# Side-chain edits in a nanobody designed against an archaeal PilT domain protein

The target is a PilT domain protein from Archaea. The site is a mostly helical surface that mixes nonpolar, polar and charged residues.

Target sequence: MKVLLDTSLLLPTLGIEVERADKILKRLRDHELYYSDFSILECLWVVNSLKKKGKFDYDSFESGIKSILECYAKADINAEIVLKAFEIHEMGHKDIIDCLLYSTALHNNMKFASLDNELKKFVRNNNLEYIFFK

Starting nanobody (VHH) sequence: EVQLVESGGGLVQTGDSLRLSCAASGSDSDILIEAWFRQAPGKQRELVARVTAGGTIKYADFAKVRFTISRDTAKQTVYLQMSSLRPEDTAVYYCAVIYVTGAYWGQGTQVTVSS

Predicted structure:
Amino acid sequence: MKVLLDTSLLLPTLGIEVERADKILKRLRDHELYYSDFSILECLWVVNSLKKKGKFDYDSFESGIKSILECYAKADINAEIVLKAFEIHEMGHKDIIDCLLYSTALHNNMKFASLDNELKKFVRNNNLEYIFFK
Amino acid sequence: EVQLVESGGGLVQTGDSLRLSCAASGSDSDILIEAWFRQAPGKQRELVARVTAGGTIKYADFAKVRFTISRDTAKQTVYLQMSSLRPEDTAVYYCAVIYVTGAYWGQGTQVTVSS
Repeated sequence: MKVLLDTSLLLPTLGIEVERADKILKRLRDHELYYSDFSILECLWVVNSLKKKGKFDYDSFESGIKSILECYAKADINAEIVLKAFEIHEMGHKDIIDCLLYSTALHNNMKFASLDNELKKFVRNNNLEYIFFK
Repeated sequence: EVQLVESGGGLVQTGDSLRLSCAASGSDSDILIEAWFRQAPGKQRELVARVTAGGTIKYADFAKVRFTISRDTAKQTVYLQMSSLRPEDTAVYYCAVIYVTGAYWGQGTQVTVSS
């Protein structure tokens, strides 16, 4: 199965602990893992924050980023994905990156692995297709 | 700390076979992906093959016919069997292992294929 990983599920590969991510990642061992450039951008924001706080391990980041970009598959955007993300944002979900990631997974027939309970609730409450990896 | 110990590289002739090995010291239950990459001089590093912990395998197009990735779970070792080697296979070959908590790369082993 093709599974797009949310930012929080990429961070552990970079050496950044995320609560409960290990349980989901262990269940992904038999699946084809995808990443989005939007999640890479978010990873960089997290890394910059940790660097300013003196909690940054460059060797773990370097090893992890190379592994994600070279071992995982990339999910690209297109016009339909961007337009769908805009539509979802107009429906009321304020985080445009979440809208882009959900729309990317939807358009590419992927499951979306995420720890974001607010996004899951929004999708269910607005009768959007429920594509989250369990 | 996870360690990766690579072996099996060397100088061989066109048409020869080689078997590369990578022994990993981390817990098998935490492995997501094991992979082989290569980098020829002046070129970008490229995937040769990867295997998920569940046994799903992907090969680069150039490797599909001539190369085989495999794992020995008991020895925590991933192999790359290379057959019918050609001069264009000359590169440094890297092992990579992705765990749920981090990723590790070997130092690489040189494979040189002469005419």

Residues are numbered sequentially along each chain, without an antibody numbering scheme. All structures and rankings are computational predictions, and none has been checked by experiment.

In the starting design, the binder's CDR1 lies against target L25, K26 and R29, and binder D30 forms a salt bridge with that lysine. CDR2 reaches target R29, D30 and C71, while CDR3 and the framework meet target P12, L25, K26 and the stretch from S63 to C71. Edits always refer to the binder. Each design is built on, and compared with, the running best, initially the starting design.

## 1. I31E/V100Y

Binder I31 makes a backbone hydrogen bond to target R29, and V100 rests against target L25 and K26. The design ranks far lower, and the nanobody can no longer be placed reliably. Tyrosine may be too large for the valine's space, or a charge may be unwelcome at position 31.

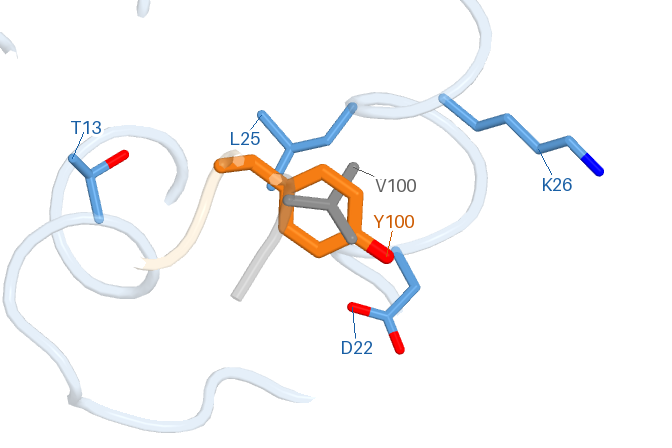
V100Y near target T13, D22, L25 and K26, with the old side chain in gray, the new one in orange and target residues in blue. Dashes in these pictures mark polar contacts in a single prediction; the text follows the consensus of the predictions, so the two can differ.

## 2. L32M/G54Y

Binder L32 sits against target L25 and R29, and the G54 backbone hydrogen-bonds to target D30. Together the edits rank far lower. Methionine keeps L25 but loses R29, and tyrosine lies against target R29 and D30 without the hydrogen bond. The added bulk apparently fails to replace the original fit.

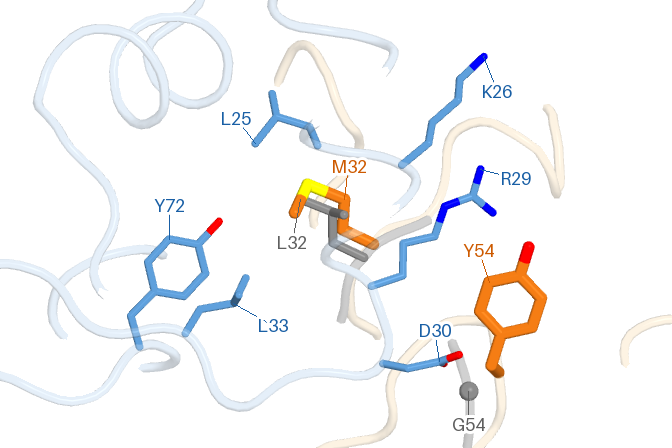
L32M/G54Y near target L25, R29 and D30.

## 3. T52Q/Y99W

Binder T52 only grazes target R29, D30 and H31, as Y99 does target T13. This design ranks lower. Glutamine gains a hydrogen bond to the target H31 backbone, tryptophan finds no lasting partner, and binder L32 loses its contact with target R29. A peripheral hydrogen bond may be poor compensation for that packing.

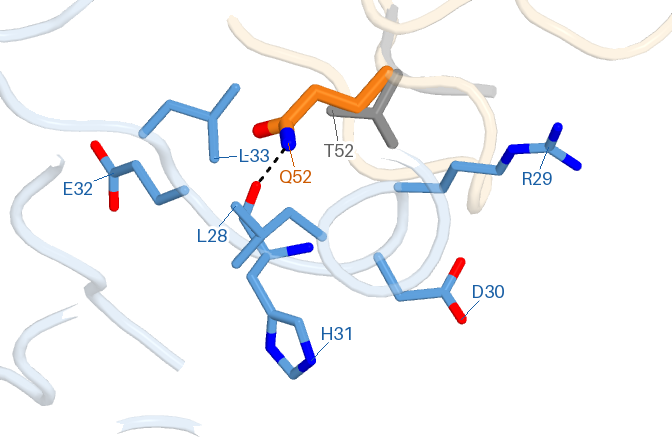
T52Q near target R29, D30 and H31.

## 4. D28S/I98L

The binder D28 backbone hydrogen-bonds to target R29, and I98 lies against target S67 and C71. The result ranks far lower, with no dependable binding geometry. Leucine matches isoleucine in size but branches differently, which could spoil a close fit, although D28S may also contribute.

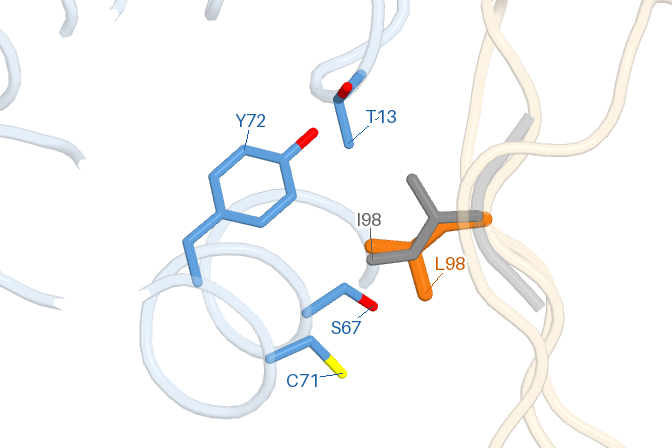
I98L near target T13, S67, C71 and Y72.

## 5. D28A/T101Y

Binder D28 holds target R29 through its backbone, while T101 brushes target P12 and G15. The design ranks higher and becomes the running best, carrying both edits forward.

Alanine preserves the hydrogen bond, which needs no particular side chain, and tyrosine only skims target P12. The salt bridge from binder R45 to target E70 disappears, as does the bond from binder G54 to target D30. These contacts do not explain the gain, and neither edit can be credited alone.

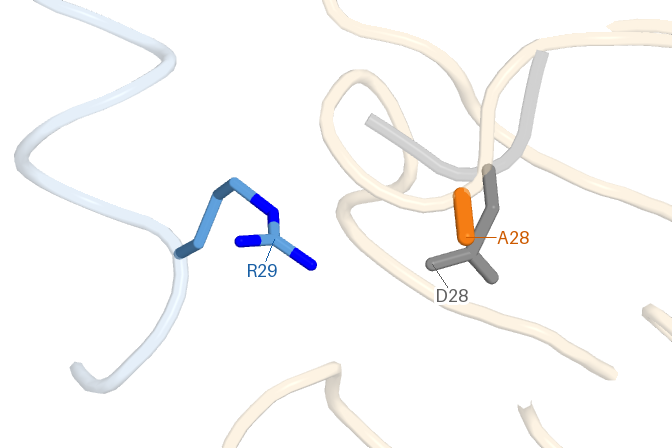
D28A beside target R29.

## 6. V100T/Y101T

In the running best, binder V100 contacts target D22, L25 and K26, and Y101 lightly touches target P12. The pair ranks lower. T100 retains L25 and K26 but loses D22, while T101 grazes target P12 and G15. Binder R45 regains its salt bridge to target E70, and W105 gains contact with target K66. Threonine is a more polar match for valine's shape and may sit less well in this background, but the reversal at position 101 could also matter.

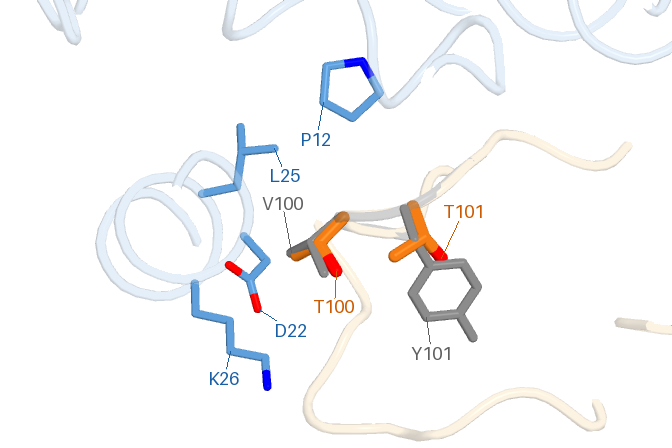
V100T/Y101T near target P12, D22, L25 and K26.

## 7. L32D/R50M

Binder L32 covers target L25 and R29, and R50 hydrogen-bonds to the target C71 backbone. The design ranks far lower, and its placement is uncertain. Aspartate would put a charge against a leucine, and methionine cannot donate arginine's side-chain hydrogen bond, so either edit could be responsible.

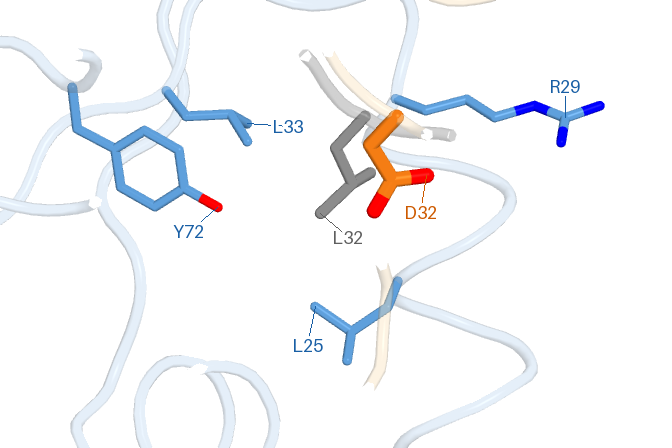
L32D near target L25, R29, L33 and Y72.

## 8. L32F/Y99W

Binder L32 nestles against target L25 and R29, whereas Y99 has no persistent target contact. These edits rank far lower and yield no trustworthy complex. Y99W also appears in design 3, where the decline is smaller, which suggests that the aromatic ring at position 32 adds a problem of shape.

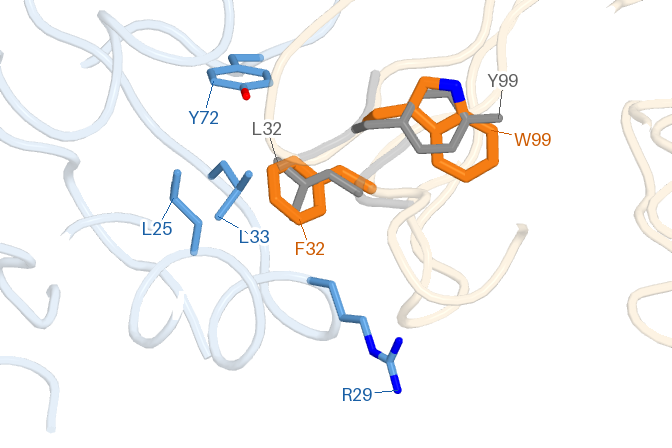
L32F/Y99W, with target L25, R29, L33 and Y72.

## 9. I98A/G102Q

Binder I98 contacts target S67 and C71, and G102 just reaches target P12 and T13. The combination ranks far lower. Alanine keeps only a faint contact with S67, and binder V100 loses target D22. Glutamine touches and hydrogen-bonds to target S60, and the binder R45 and W105 contacts gained in design 6 appear again. These gains seem unable to offset the loss of isoleucine's bulk, glycine's flexibility, or both.

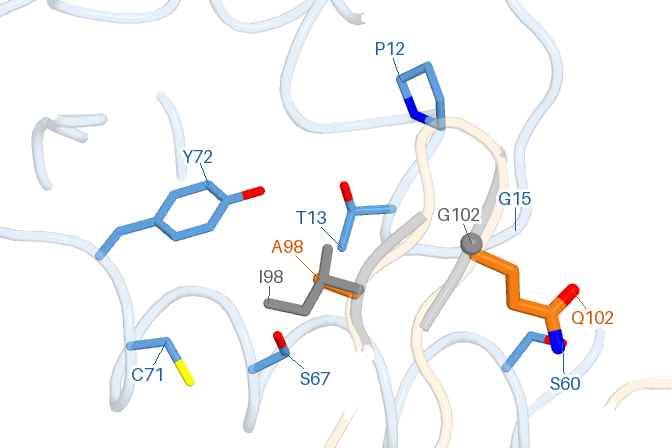
I98A/G102Q near target P12, T13, S60, S67 and C71.

## 10. A28V/S29N

Binder A28 and S29 both hydrogen-bond to target R29 through their backbones. The ranking is essentially unchanged, so the running best stays. Both bonds survive, as suits positions where the main chain does the work. Binder V100 loses target D22 here too, so that loss alone probably does not explain design 6.

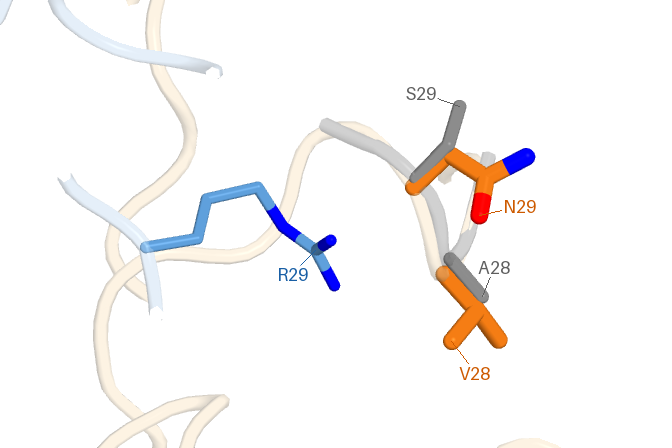
A28V/S29N beside target R29.

## 11. S29A/A103L

Binder S29 makes a backbone bond to target R29, and A103 lies at the edge of contact with target T13, S63, G64 and S67. This design ranks higher, and both edits enter the running best.

Alanine keeps the backbone bond, and leucine now fits against target T13, S63 and S67. Binder I98 shifts from target S67 and C71 to T13. Binder K58 gains a hydrogen bond to the target E70 backbone, while G54 loses one to the target R29 backbone. Leucine plausibly fills space that alanine leaves open, though its effect is not separated from S29A.

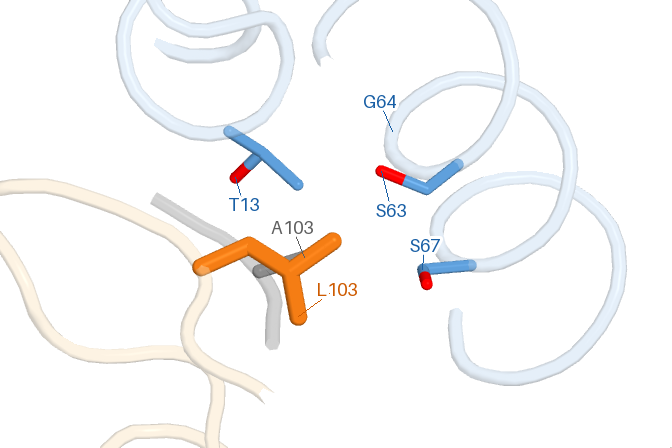
A103L near target T13, S63, G64 and S67.

## 12. I31L/K58L

The binder I31 backbone bonds to target R29, and K58 bonds to the target E70 backbone. The edited design ranks lower. L31 keeps its bond, but L58 only brushes E70. Binder L47 gains a backbone hydrogen bond to that glutamate, while F37 loses contact with it. Removing the lysine's donor group is a plausible cause, although I31L is not excluded.

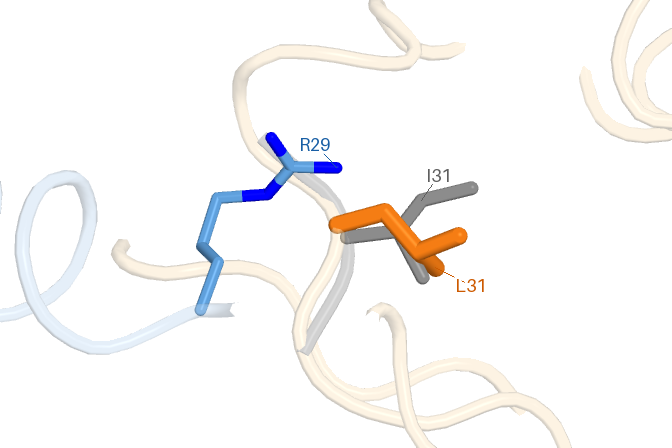
I31L beside target R29.

## 13. A29S/L32F

Binder A29 bonds through its backbone to target R29, and L32 meets target L25 and R29. The outcome is a far lower rank. Serine keeps the bond, and phenylalanine spreads across target L25, L28, R29 and L33. However, binder V100 loses target D22 and L103 loses target T13. Since serine is tolerated in earlier designs, the ring is the likelier culprit, perhaps gaining local contact by unseating CDR3.

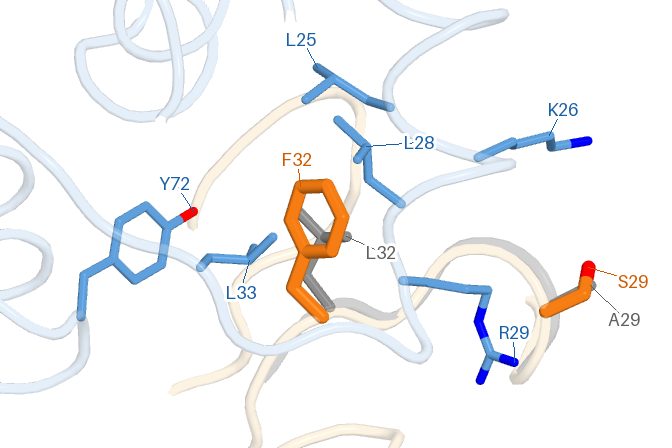
A29S/L32F near target L25, L28, R29 and L33.

## 14. V100T/Y101T

The edits of design 6 recur on the newer running best, where binder V100 contacts target D22, L25 and K26, and Y101 skims target P12. The design ranks about level and is not carried forward. T100 keeps all of valine's partners, and T101 grazes target P12 and D22. The support of binder L103 may make this loop more tolerant.

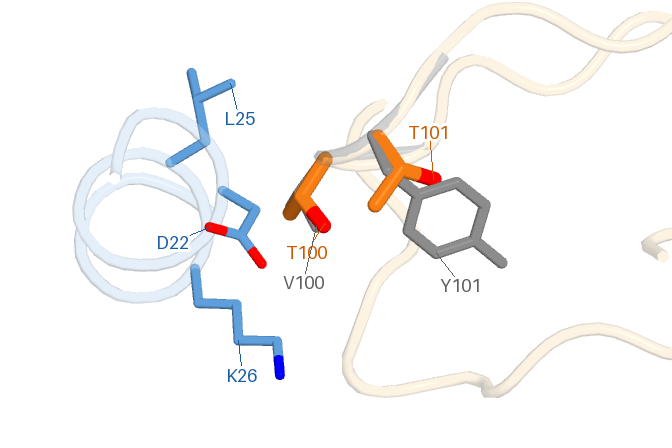
V100T/Y101T near target D22, L25 and K26.

## 15. T56S/V100T

Binder T56 has no stable target contact, and V100 lies against target D22, L25 and K26. The rank hardly moves, and the running best is retained. Serine also finds no partner, and threonine again preserves valine's contacts. In this background, shape seems to matter more than polarity at position 100.

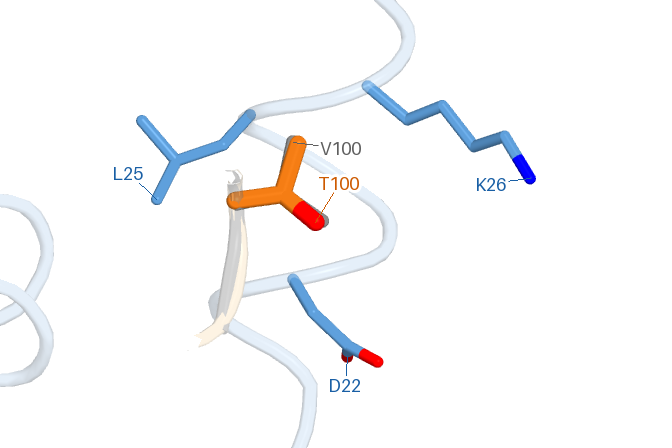
V100T near target D22, L25 and K26.

## 16. Y101T/G102T

Binder Y101 and G102 each make marginal contact with target P12. The design ranks far lower, with no reliable arrangement of the chains. Because Y101T is tolerated in design 14, G102T is the probable cause. The loop may need glycine's conformational freedom or small size, consistent with design 9.

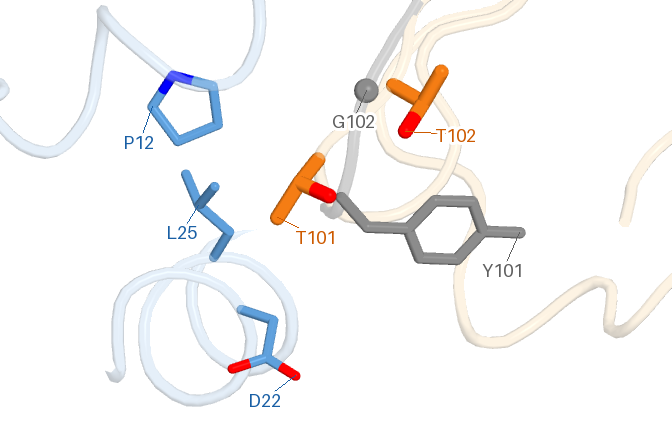
Y101T/G102T near target P12, D22 and L25.

## 17. I98L/Y101H

Binder I98 now rests on target T13, and Y101 glances off target P12. These edits rank far lower and leave the nanobody's position unresolved. Position 101 accepts both tyrosine and threonine, whereas I98L also accompanies the drop in design 4. Isoleucine's branching therefore seems important, although I98L is never tested alone.

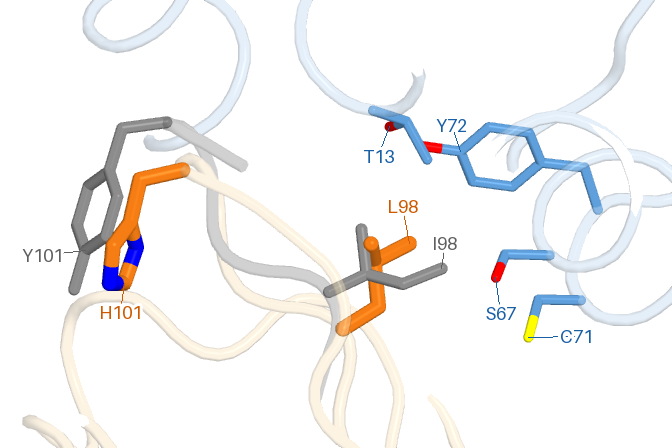
I98L/Y101H, with target T13, S67, C71 and Y72.

## The overall best design

Design 11 is the overall best, carrying D28A/S29A/T101Y/A103L. It ranks far higher than the starting design, and its interface is predicted with confidence.

Final sequence: EVQLVESGGGLVQTGDSLRLSCAASGSAADILIEAWFRQAPGKQRELVARVTAGGTIKYADFAKVRFTISRDTAKQTVYLQMSSLRPEDTAVYYCAVIYVYGLYWGQGTQVTVSS

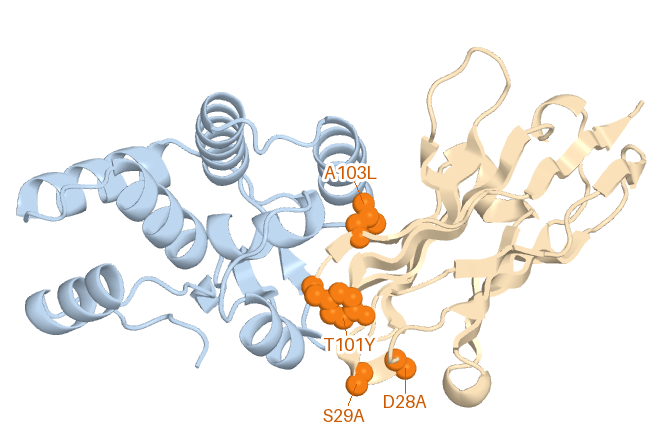
The whole final complex, with the target in pale blue, the binder in pale orange and side chains that differ from the start as orange spheres.

## What the predictions favor

Target R29 is held by the backbone of binder positions 28, 29 and 31, with alanine sufficient at the first two. Around it, the predictions favor leucine at binder position 32 against target L25 and R29, and a small branched residue at position 100 against target D22, L25 and K26. Near target P12, T13, S63 and S67, they favor binder I98, G102 and L103, an aliphatic pair with a flexible glycine between them.

Binder R50 and K58 supply hydrogen bonds to the backbone of target C71 and E70, respectively, and appear worth keeping. The binder D30 salt bridge to target K26 and the packing of I33 and F37 around target C71 also remain, though their importance is untested.

The predictions argue against aromatic, charged or methionine replacements at binder position 32, reshaping I98, adding a side chain at 102, and possibly a large ring at 100. Because every design pairs edits, these preferences are inferences. Overall, this target seems to favor closely fitted aliphatic side chains, and extra contacts offer little when they disturb that fit.